The target is small ribosomal subunit protein uS8.

Target sequence: MYTDPIADYLTRVRNAVAANHKVVEIPASNLKKEITKILFDQGYILSYKFEQNTVQGSIKIALKYDKDTKEPVIKDIQRISKPGLRKYAGAAKLPRILNGLGIAIVSTSKGLMTGKQAKQLNVGGEVICYVY

Starting minibinder sequence: GIEELEKLLDELMDFYFEIEDEYEEVERERDEEEGNEEDDEILEILEIIFEIMEIIFEVLNRRLRELARQQ

Co-folded model of the target and the binder:
């Protein structure tokens, strides 16, 4: 039996985007917070807030939509490495995984970062997800 | 300062969630009542508010980033 809180986070974002909602609220964890920061830094979400409204806390996200087309900036988010089947990539192989359509979020010895950042630092790691 | 901008962003997020809740409530009322011009006008105003708030988010976050670099 496998549980995957990261997959749950990604699904909640995906569902909110598909429904054209302006916001989404998700139960917090340290890894989810780091993913959220990367999404903001990369321009995929408008803003975010970490709120300690419960013991676990929550992540509040303002979703981003194109001003002209009204389409969501996040087209898709795909869970890659799962508890039942972990996926790793060396620094040299990171460009092949991305094919240039979006970003990869990678867990490395130097922290959670984009695949591009990991390549610049010459580190590999666990490929958490792709964001388009 | 940085603390003031963070507080403003926090309050802006709370307001953004409140406006989304109001939008969904008005939308539900419109769907339950056969066409309502007043609800349509309210939804249009709320959309304008969303657009304004999006600009404010971008401005505040940009200024916060600028101030963080100066420290």

All the structures and binding effects described here are computed predictions, not laboratory measurements.

## Round 1: E20K and N61L

Against the starting design, E20K with N61L likely loses heavily on binding. Binder E20, on helix 1, lies against target K22 and V23 and hydrogen bonds to the K22 backbone, while binder N61, on helix 2, rests on target F40. The variant cannot be placed reliably, so there are no new contacts to read. A lysine beside target K22 plausibly brings repulsion, although either change could contribute.

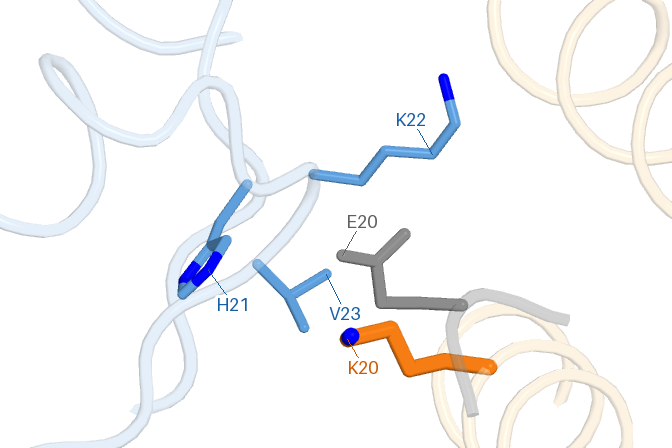
E20K beside target H21, K22 and V23, with the old side chain in gray, the new one in orange and target residues in blue. Only one of the repeated predictions is pictured each time, with dashes for its possible hydrogen bonds; the text goes by what most predictions agree on, which may be fewer bonds.

## Round 2: Y16L and E24S

In the prediction, Y16L with E24S appears roughly neutral. Leucine keeps the tyrosine's contacts with target V23 and A62 but not K22, and serine gives up a glancing touch on target H21. Binder E20 shifts from target K22 to H21, binder F17 gains target E25, and binder E54 loses its salt bridge to K22. A smaller hydrophobic residue seems adequate at position 16, but neither change is kept.

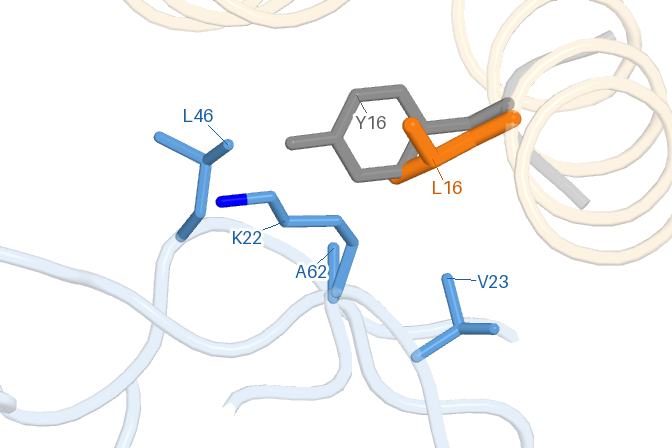
Y16L with target K22, V23, L46 and A62.

## Round 3: E51G and F57G

Once E51G and F57G are in the sequence, affinity is expected to be far lower. Binder E51 forms a salt bridge with target K70, and binder F57 covers target L46 and S47. Glycine can supply neither interaction, and no dependable binding arrangement emerges. Two glycines may also loosen helix 2, so the damage could involve the fold as well as the interface.

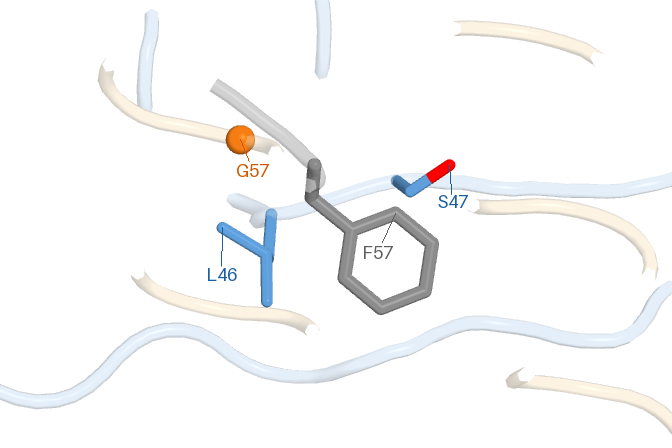
F57G with target L46 and S47.

## Round 4: F17I, E58A and N61L

Together, F17I, E58A and N61L make the design bind worse in the model. Binder F17 touches target V23, V24 and K60, whereas isoleucine leaves both valines and sits against K49 and K60. Alanine drops the contact of binder E58 with target L46, and binder E20 loses its hydrogen bond to the target backbone. Leucine at 61 still meets target F40, so the lost packing at 17 and 58 is the likelier explanation.

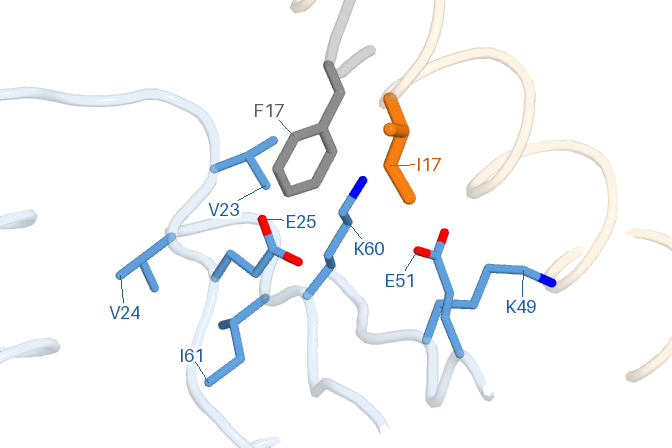
F17I among target V23, V24, E25, K49, E51, K60 and I61.

## Round 5: Y16E and E58W

Introduced into the binder, Y16E and E58W give a predicted affinity that is severely compromised. Binder Y16 lies over target K22, V23 and A62, and binder E58 against target L46, but the variant finds no convincing position. Since leucine is tolerated at 16, a reasonable reading is that this nonpolar patch resists a carboxylate. The bulky tryptophan could also be responsible. The starting design remains the current lead.

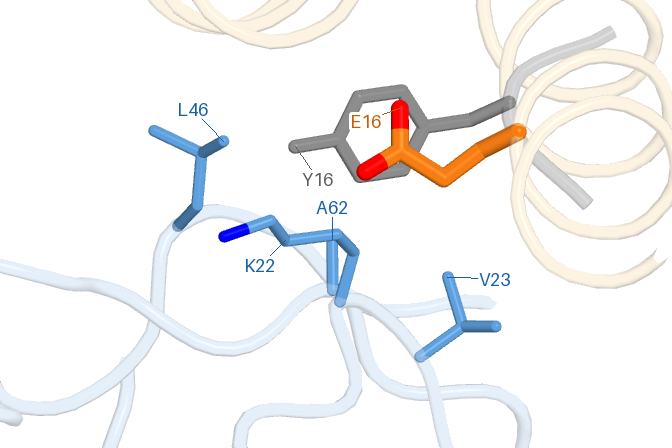
Y16E with target K22, V23, L46 and A62.

## Round 6: D10S and I55D

Against the current lead, D10S with I55D likely wins on binding. Serine stays against target K49, replacing the aspartate's salt bridge with a hydrogen bond. Binder I55 has no consistent partner, but aspartate there forms a salt bridge with target K67. Binder R65 also gains a hydrogen bond to the backbone of target F40. Engaging another lysine while holding on to K49 may explain the gain, and both changes are carried forward.

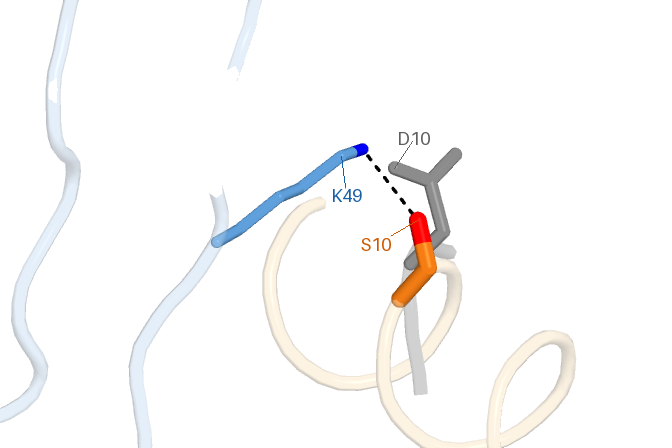
D10S beside target K49.

## Round 7: L8M and E25D

As modelled, L8M with E25D appears to leave binding about where it is. Neither binder position makes lasting contact with the target, before or after. Both changes also preserve the character of the side chain, one hydrophobic and one acidic, which fits the lack of an effect. Neither is adopted.

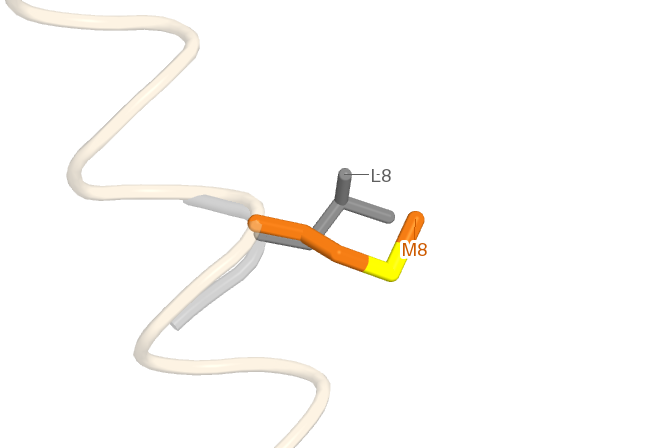
L8M, with no target residue near enough to be drawn.

## Round 8: M13Y and E20Y

With M13Y and E20Y in place, computed affinity is much lower. Binder M13 nestles among target S47, Y48, K49, K60, I61 and A62, and tyrosine retains only S47. The new tyrosine at 20 still touches target K22 and V23, but the binder shifts and its S10 lets go of target K49. The site that accommodates a flexible methionine probably cannot take a rigid ring.

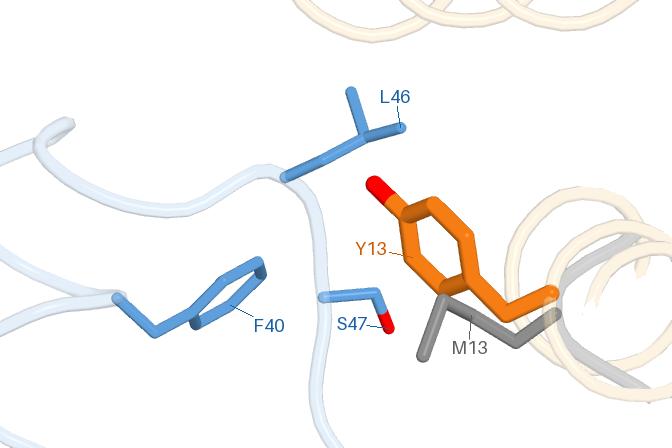
M13Y with target F40, L46 and S47, the old binder superimposed on the new pose.

## Round 9: M13K and E54K

M13K and E54K are predicted to make the design bind far worse. They replace the methionine seated between the target's strands and the glutamate that pairs with target K22 and leans on L46. No trustworthy complex results. Each new lysine would face a target lysine, and the one at 13 would also have to shed water, so either could be costly.

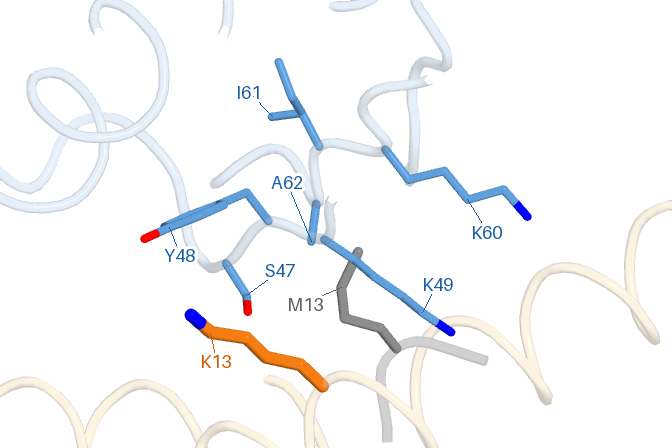
M13K among target S47, Y48, K49, K60, I61 and A62.

## Round 10: S10P and F57W

Introducing S10P and F57W gives a sharply reduced affinity in the prediction. Proline still touches target K49 but loses the serine's hydrogen bond. Tryptophan keeps the phenylalanine's contacts with target L46 and S47 and even reaches A62. These small differences hardly explain so large a loss. Proline may distort helix 1, or the larger ring may fit with strain.

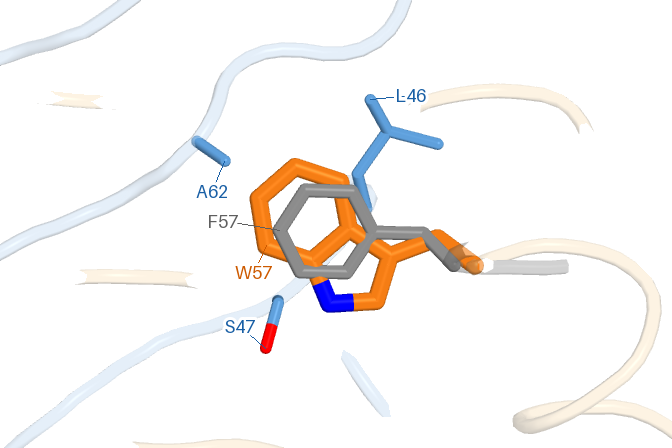
F57W with target L46, S47 and A62.

## Round 11: F50S and F57V

Compared with the current lead, F50S with F57V likely loses on binding by a wide margin. Binder F50 rests on target K22, which serine only grazes, and valine at 57 keeps target L46 but not S47. On the other helix, binder M13 loses target Y48 and K49. Shrinking both aromatic residues at once seems to unsettle the seating of helix 1 too.

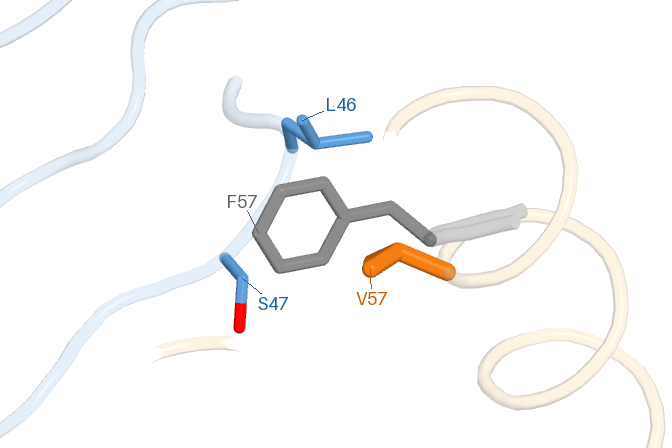
F57V beside target L46 and S47.

## Round 12: L9I, F50L and N61H

In the model, L9I, F50L and N61H together appear to boost binding. Isoleucine at 9 brushes target S47 just as leucine does, and leucine at 50 preserves the contact with target K22. Histidine at 61 keeps target F40 and trades the asparagine's hydrogen bond to the L46 backbone for packing and a hydrogen bond with target S47.

Elsewhere, binder F17 reaches target I61 and binder E47 pairs with target K22, while binder R65 loses its bond to F40. A ring that can also hydrogen bond suits the F40 and S47 surface, though the gain cannot be assigned to histidine alone. All three changes enter the current lead.

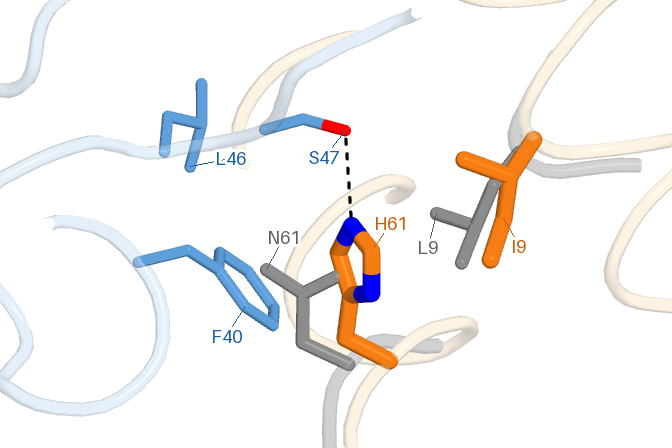
N61H and L9I with target F40, L46 and S47.

## Round 13: E34P and E54D

Once E34P and E54D are in, expected affinity is essentially unchanged. Binder position 34 lies in a loop and engages the target in neither form. The shorter aspartate at 54 keeps target L46 but loses the salt bridge to target K22. Binder E47 loses its bridge too, and binder F17 slips off target I61. These K22 pairings may therefore be worth little, as round 2 also suggests. The current lead stands.

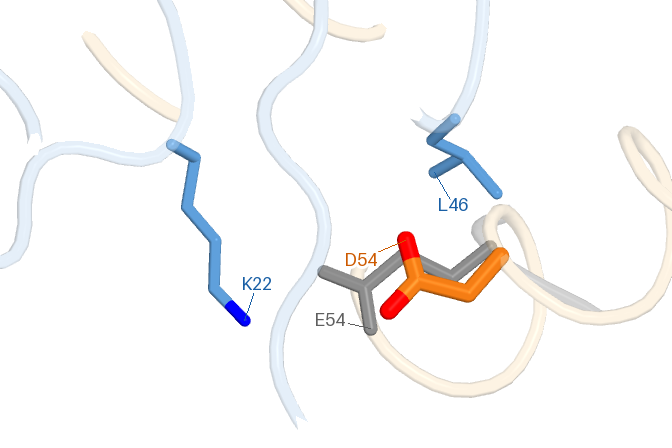
E54D with target K22 and L46.

## Round 14: M13E and E24F

M13E and E24F make the design a much poorer binder, by prediction. Glutamate at 13 touches and hydrogen bonds to target S47 but abandons the rest of the methionine's site, probably because burying a charge is expensive. Phenylalanine at 24 loses the glutamate's contact with target H21. Binder F17 picks up target Y48, K49 and A62, apparently without compensating, and binder S10 loses its hydrogen bond to K49.

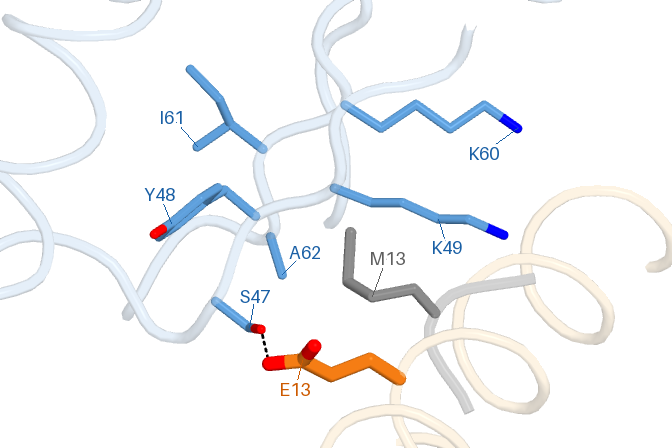
M13E among target S47, Y48, K49, K60, I61 and A62.

## Round 15: F17A and F57L

Placed in the binder, F17A and F57L give a weaker computed affinity. Binder F17 spans target V23, V24, K60 and I61, of which alanine keeps only V23, while leucine at 57 retains target L46 and S47. A new salt bridge from binder D14 to target K60 and a hydrogen bond from binder E24 to target H21 do not make up the difference. As in round 4, losing the ring at 17 is a plausible cause.

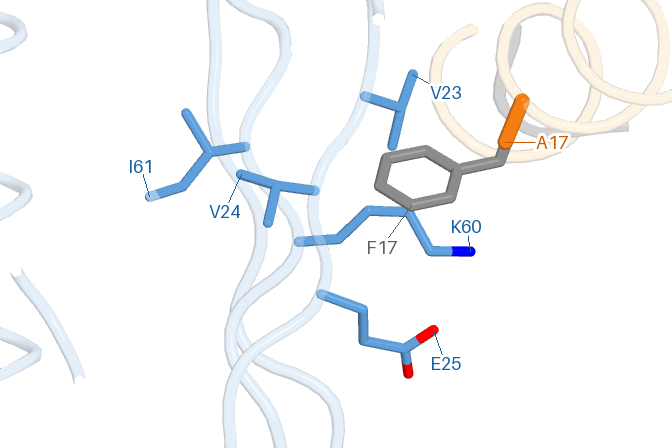
F17A with target V23, V24, E25, K60 and I61.

## Round 16: E24I and E27K

Against the current lead, E24I with E27K likely comes out ahead on binding. Isoleucine lies against target H21, as the glutamate does, and binder position 27 has no regular partner in either form. Binder E58 loses its contact with target L46. The contacts do not explain the gain, though a nonpolar neighbor for H21 or a less acidic helix might help. Both changes are kept.

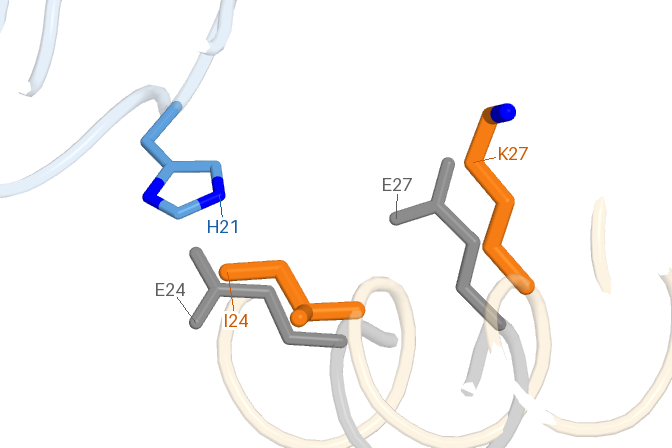
E24I and E27K with target H21.

## The final design

The round 16 design is the best overall and is predicted to bind far better than the start, with a confidently modelled interface. It carries L9I, D10S, E24I, E27K, F50L, I55D and N61H.

Final sequence: GIEELEKLISELMDFYFEIEDEYIEVKRERDEEEGNEEDDEILEILEIILEIMEDIFEVLHRRLRELARQQ

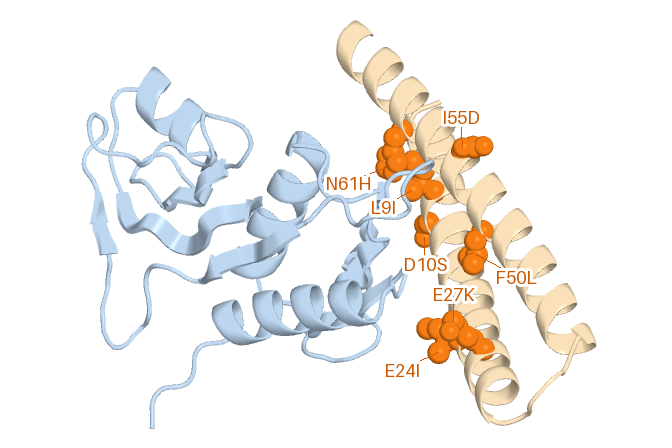
The whole final complex, with the target in pale blue, the binder in pale orange and side chains that differ from the start as orange spheres.

## What this target wants from a binder

The predictions favor two helices that lay a hydrophobic core across the target's strands. Because changes always come in groups, preferences at single positions are inferences. Binder position 13 appears to want a flexible, uncharged methionine, reaching between target S47 to K49 and K60 to A62. Phenylalanine is favored at binder 17, over target V23, V24 and K60, and at binder 57, over target L46 and S47. Every variant that replaces one of these three is predicted to bind worse. Binder positions 16 and 50 are more forgiving and accept leucine.

Around that core, the favored design has histidine at 61 against target F40 and S47, isoleucine at 24 against target H21, and serine at 10 hydrogen bonding to target K49. Acidic binder residues face the target's lysines: D14 meets K49, E51 meets K70, D55 and E58 meet K67, and E20, E47 and E54 gather around K22, although some individual salt bridges look dispensable.

The predictions argue against charge or a bulky ring at binder 13, an acid at 16, smaller side chains at 17 and 57, lysines facing target K22, and glycine or proline within the binding helices.